Student: How does a nanobody grip a site that mixes greasy side chains, charged groups and exposed backbone? The target is a YlxR domain-containing protein from Mollicutes.

Target: MMKMKKILKKTNTKIYMIKNNLRKDVVSKEMLDKSALIRVVLNKNNEIFIDLTYKADGRGVYVKNDLNSVKIAKQKNLLSRGLKTKVDLSIYDELEKLFNEQN

Starting nanobody: EVQLVESGGGLVQPGGSLRLSCAASGFTFRIRIFSWVRQAPGKGLEWIGRIDLHGDTFYNPSLQSLVTISRDNSKNTLYLQMNSLRAEDTATYYCARINNGSGTLEYWGQGTTVTVSS

Computed backbone of the complex, before any changes:
Amino acid sequence: MMKMKKILKKTNTKIYMIKNNLRKDVVSKEMLDKSALIRVVLNKNNEIFIDLTYKADGRGVYVKNDLNSVKIAKQKNLLSRGLKTKVDLSIYDELEKLFNEQN
Amino acid sequence: EVQLVESGGGLVQPGGSLRLSCAASGFTFRIRIFSWVRQAPGKGLEWIGRIDLHGDTFYNPSLQSLVTISRDNSKNTLYLQMNSLRAEDTATYYCARINNGSGTLEYWGQGTTVTVSS
């Protein structure tokens, strides 16, 4: 596996990352492109789950796709405020696991 | 260890089609963003496009009509479909993982070579 300095980042790569679908990150409160966020959904059956497709029906709350952001959300229980319901701590453990899985 | 392995390259006739694969291991595939890039002999690197964790794609405008990027999270595999190939598409094709924080390409495969011969 080749680990390289990113020659292409100095050219045109970032120009093609147009921000057209902004959502509020529950941690930073900044509006970020959906490609930088993980969605957590509360559906009509009161089920709370991670929705990586953005296609699940329900109320969504968004956290930056970054382990540190997930840890802050857990520490301050920010998904509960965003979903306007009590959330089990297990959802934060599931979010953290996304950054520790091996293929 | 992070590993990306491209395959599916080879010799193809002008006007033909080819699908390249990128097998990933050593990290959580389904939350990562990936790009395809290529390098023609004696030329610089050219960005082809990206696919995010939601399955949404964005392409280099000059290549948009010729390429399609897809992913199969159940197989930890990234694909590049190329159509209507021409000699100018002769290149080594690389898949690369995007750093979620910086937006840069940090891990690259060794590449697979596509030769389009008239």

Tutor: It has to cover nonpolar surface while giving buried polar groups a partner. The structures and binding outcomes here are computational estimates, not measurements. Edits are always to the binder, numbered sequentially rather than by an antibody scheme.

Student: What do G26→E and I33→D do? In CDR1, G26 grazes target Q102 and N103, and I33 rests on target S35.

Tutor: Computed binding goes down from the start, and no reliable pose emerges. The added negative charges may be costly to bury, but neither is tested alone.

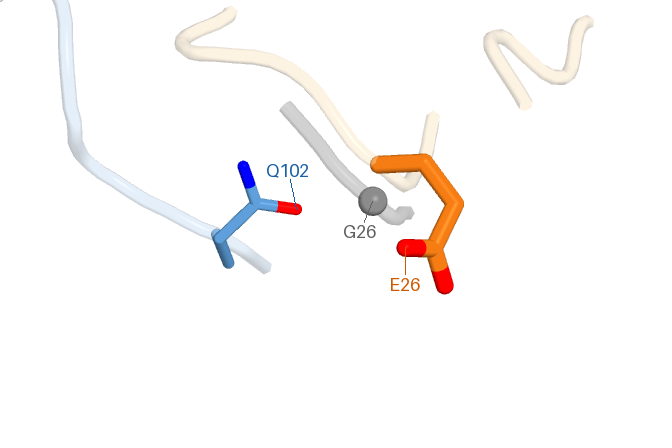
G26→E near target Q102, with the old side chain gray, the new one orange and target residues blue. Here and below, any dashes link polar atoms that lie close in one sampled model; only those that persist from model to model count as bonds in the text.

Student: And F27→S with I31→F? F27 skims the target's C-terminus, while I31 packs against target L98 and F99 and hydrogen-bonds through its backbone to target N65.

Tutor: This is a far poorer predicted binder, with no dependable pose. Phenylalanine may crowd the patch, or serine may leave the loop unsupported.

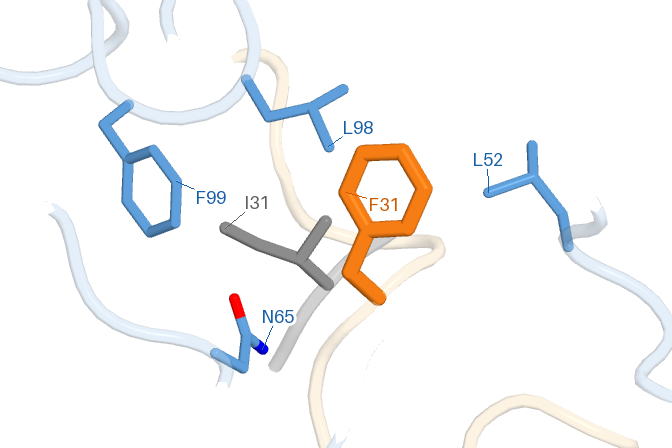
I31→F with target L52, N65, L98 and F99.

Student: What about F58→T and T104→N? F58, in CDR2, lies against target I18; T104, in CDR3, has no stable partner.

Tutor: The variant is inferior by the score. Its placement is uncertain, so lost aromatic packing is only a possible cause.

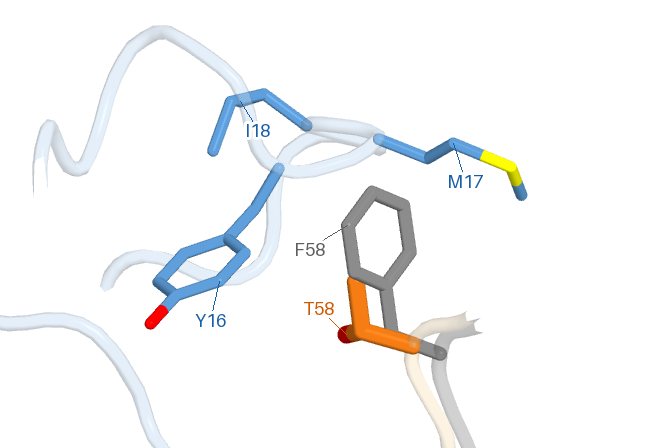
F58→T beside target Y16, M17 and I18.

Student: Suppose F58→G comes with R30→S? R30 touches target L52 and forms a salt bridge with target E101.

Tutor: That is expected to reduce affinity. No trustworthy pose results, though removing two contacting side chains plausibly hurts.

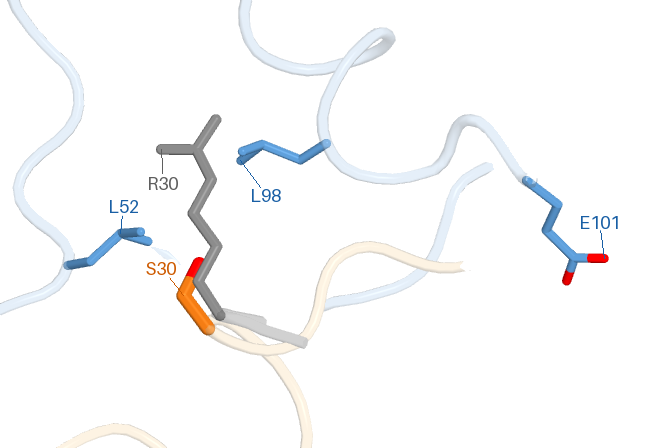
R30→S with target L52, L98 and E101.

Student: And R30→L with D56→N, where D56 forms a salt bridge with target K34?

Tutor: Computed binding is about level, so the start remains the best design so far. L30 still touches target L52, but both salt bridges go. The pose shifts, and new contacts, including a backbone hydrogen bond from binder G26 to target Q102, may compensate.

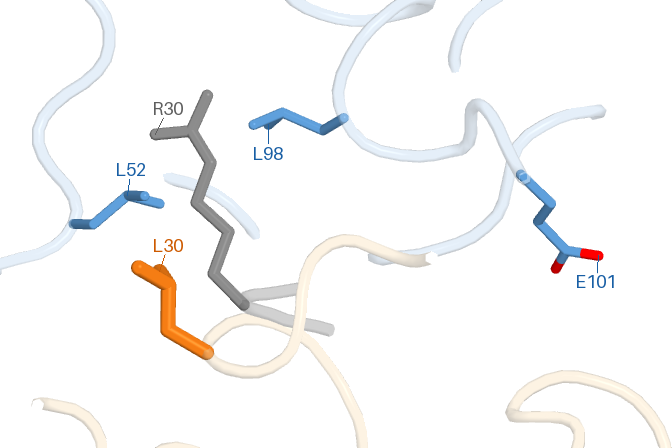
R30→L with target L52, L98 and E101.

Student: What of H54→Y and G101→V? H54, in CDR2, lies against target K34 and Y54 and hydrogen-bonds to the target backbone at K34 and L52. G101, in CDR3, has no lasting contact.

Tutor: Computed binding goes up sharply, making this the best design so far. In a shifted pose, binder Y54 nestles against target K34, L52, T53 and Y54 and hydrogen-bonds to the target backbone at L37 and R39. V101 meets target D66, binder D52 gains a salt bridge to target K34, and binder N100 bonds to target N65. Tyrosine's longer reach probably helps, although both edits arrive together and both carry forward.

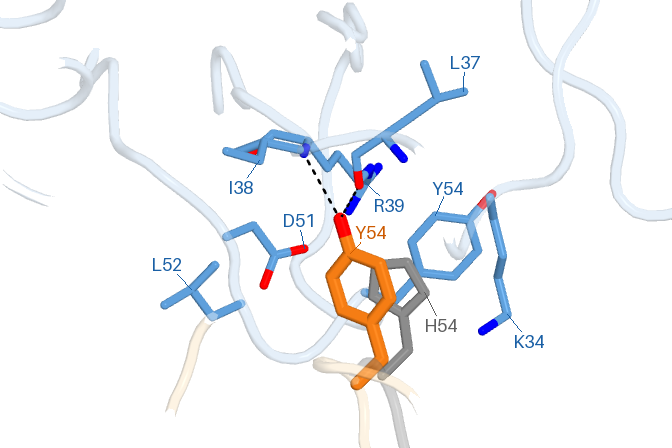
H54→Y among target K34, L37, R39, L52 and Y54.

Student: What if that tyrosine alone changes, Y54→Q?

Tutor: The edit is expected to reduce affinity greatly. Glutamine touches target Y54 and bonds to the backbone of target K34, but the bonds to target L37 and R39 vanish. A flexible amide apparently cannot replace a hydroxyl held out on a ring.

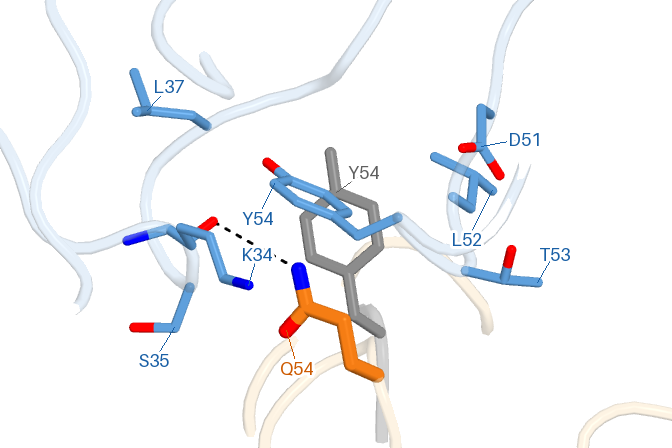
Y54→Q among target K34, L37, L52 and Y54.

Student: How about R30→F and T104→K? R30 now just leans on target L52, and T104 remains unpartnered.

Tutor: The variant is far inferior by the score. F30 adds contact with target L98, but the pose moves, parting binder I33 from target S35 and binder F58 from target I15. K104 finds no partner. Either the ring's bulk or added positive charge against a lysine-rich target could be responsible.

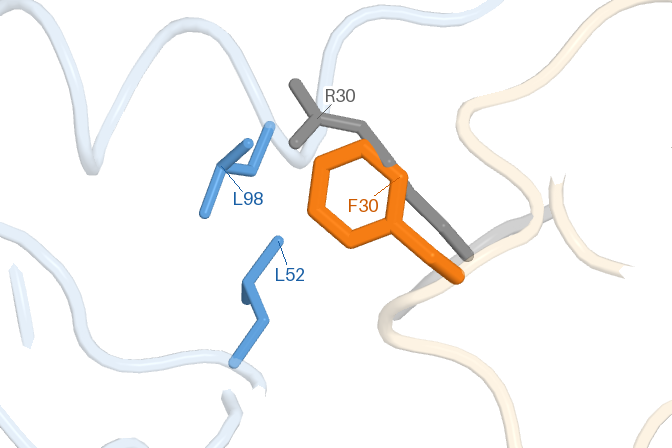
R30→F beside target L52 and L98.

Student: And D56→Q with F58→E? D56 pairs with target K34, and F58 now covers target I15 and Y16.

Tutor: It is a poorer predicted binder. The pose shifts, Q56 trades the salt bridge for a hydrogen bond, and E58 only brushes target Y16. A carboxylate probably suits that nonpolar patch badly, though either edit may contribute.

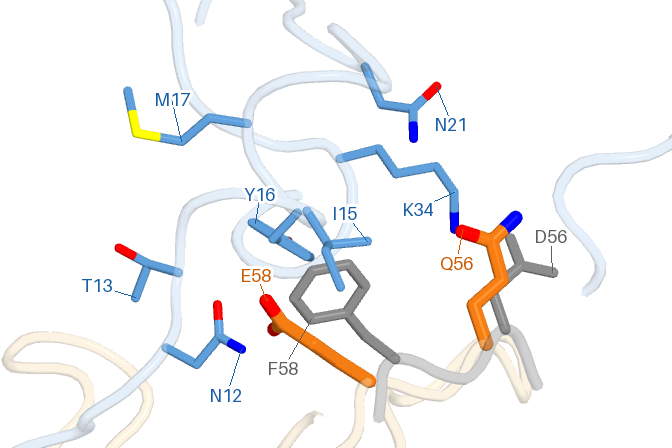
F58→E and D56→Q with target I15, Y16 and K34.

Student: What about F58→Y, together with L53→F? L53 sits against target S35.

Tutor: The score hardly moves, and neither edit is kept. F53 also reaches target L52 and Y54, while Y58 makes only glancing contact. The gains may be offset because binder D52 loses its salt bridge and binder Y54 its bond to target L37.

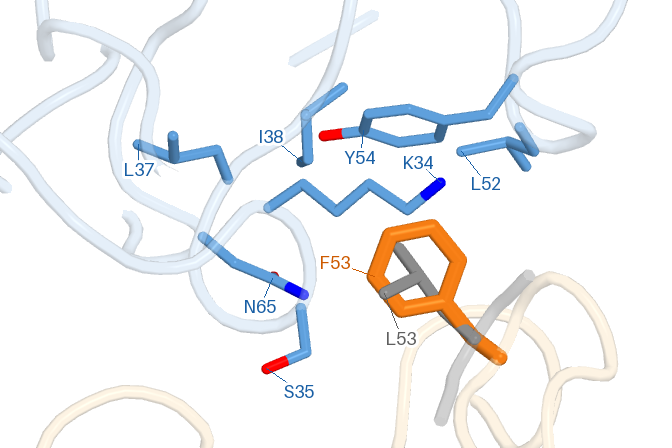
L53→F with target S35, L52 and Y54.

Student: Does G26→H matter? The glycine only skirts target E101, Q102 and N103.

Tutor: Predicted affinity is essentially unchanged. Histidine also just grazes that tail, apparently adding nothing useful.

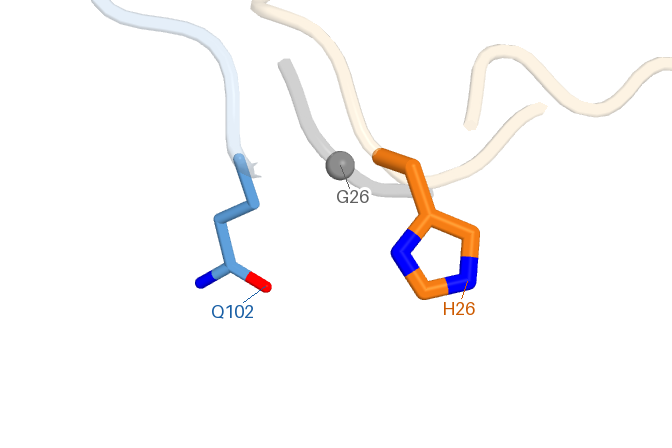
G26→H near target Q102.

Student: And R30→S with T104→V, where only the arginine has a partner, target L52?

Tutor: This is a comparable predicted binder, so it is not carried forward. In a shifted pose, S30 scarcely reaches target L52, while V104 lies against target K3 and K5. The arginine seems dispensable here, unless valine masks its loss.

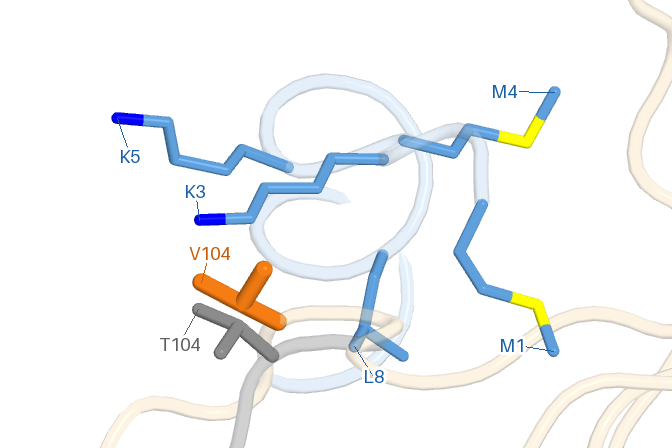
T104→V near target K3, M4 and K5.

Student: What does G103→L do? That CDR3 glycine has no consistent target contact.

Tutor: It is expected to enhance affinity, and the variant becomes the best design so far. Leucine has no consistent partner either, so contacts do not explain the gain. It might restrict the loop's flexibility.

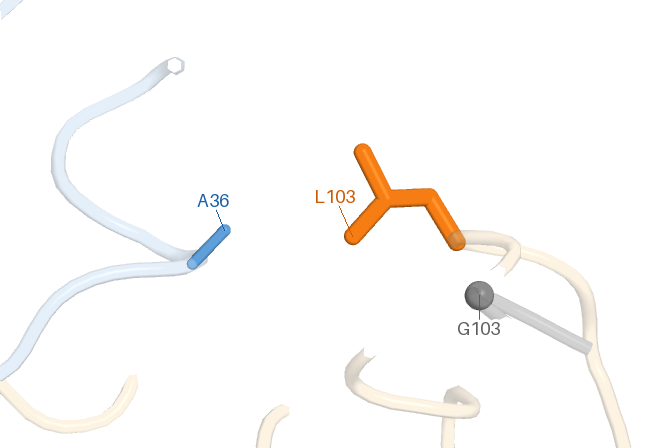
G103→L with target A36.

Student: On that design, what about T104→V and E106→D? Neither CDR3 residue holds on to the target.

Tutor: Computed binding stays about the same, and neither is retained. V104 has no regular partner and D106 merely skims target M4 and K5, probably too little to matter.

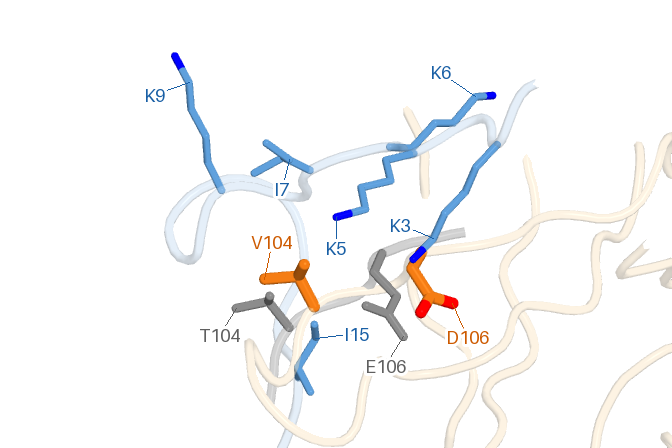
E106→D and T104→V near target K3, K5 and K6.

Student: And L105→M, where leucine presses against target L8?

Tutor: The two are about equal by the score, so leucine stays. Methionine keeps the contact, suggesting that either nonpolar chain serves.

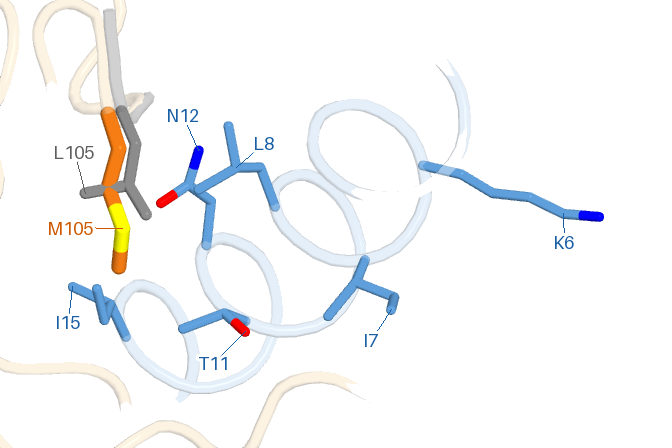
L105→M with target I7, L8 and T11.

Student: What about Y54→W? The tyrosine still packs among target K34, L52, T53 and Y54 and bonds to the target backbone at L37 and R39.

Tutor: Computed binding goes down steeply. Tryptophan adds packing against target R39 and D51, but bonds to the backbone of target K34 instead. Broader contact apparently cannot make up for tyrosine's particular hydrogen bonds.

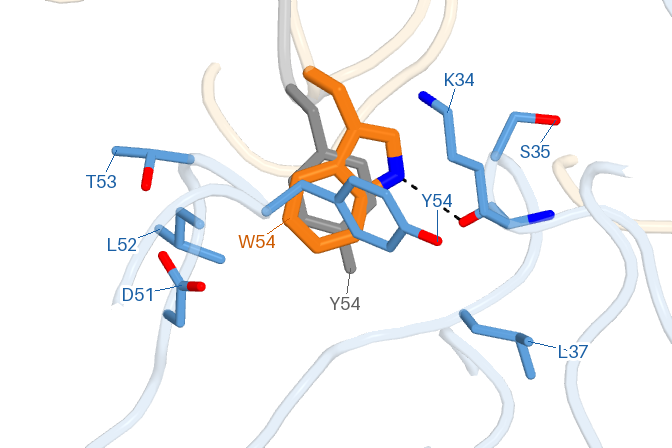
Y54→W among target K34, D51, L52, T53 and Y54.

Student: And Y54→F at that same site, with I31→V, where isoleucine meets target L98 and F99?

Tutor: The result is a much poorer predicted binder. F54 retains much of the packing but has no hydroxyl to bond with the backbone. V31 exchanges target F99 for L52, the pose shifts, and both salt bridges to target K34 disappear. The missing hydroxyl fits the other results at position 54, though valine may share the blame.

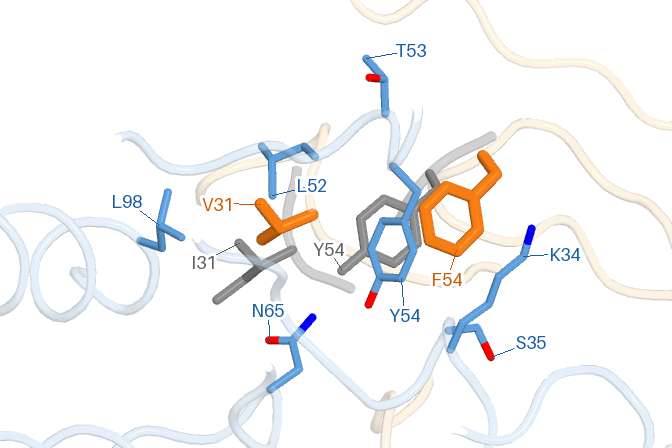
Y54→F and I31→V with target K34, L52, Y54 and L98.

Student: What happens with G26→L, at the fringe of target Q102 and N103?

Tutor: No real change in affinity is expected. Leucine touches the same residues just as lightly, so this position seems peripheral.

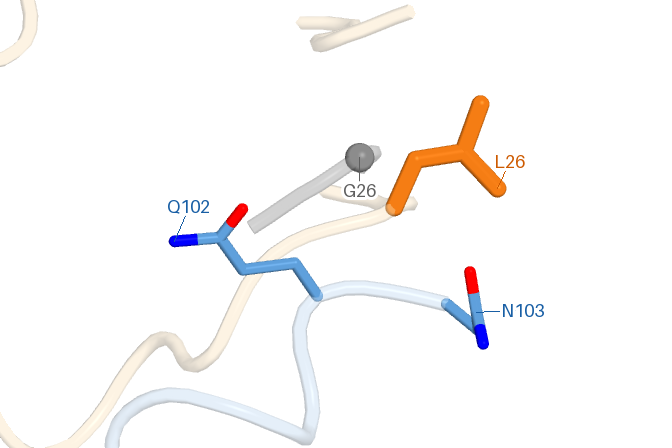
G26→L near target Q102 and N103.

Student: Which design is best overall, and what does this target want?

Tutor: The one carrying H54→Y, G101→V and G103→L, a far better predicted binder than the start.

Final design: EVQLVESGGGLVQPGGSLRLSCAASGFTFRIRIFSWVRQAPGKGLEWIGRIDLYGDTFYNPSLQSLVTISRDNSKNTLYLQMNSLRAEDTATYYCARINNVSLTLEYWGQGTTVTVSS

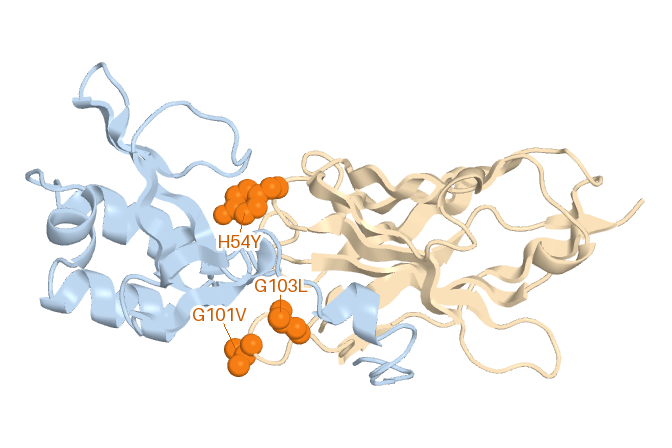
The final complex, with the target pale blue, the binder pale orange and side chains that differ from the start as orange spheres.

Tutor: Above all, the predictions favor tyrosine at binder position 54, its ring packed and its hydroxyl presumably reaching the target backbone at L37 and R39. Nearby, binder D52 and D56 pair with target K34, and binder N100 hydrogen-bonds to target N65. Nonpolar binder residues carry much of the rest: I31 on target L98 and F99, I33 and L53 on target S35, W47 and F58 around target I15, and leucine or methionine at 105 on target L8. Leucine at binder 103 is favored without an evident contact, while valine at 101 is never tested alone.

The predictions argue against glutamine or tryptophan at binder 54. From paired edits, and so less certainly, they also discourage phenylalanine there, replacing I31, and nonaromatic residues at 58.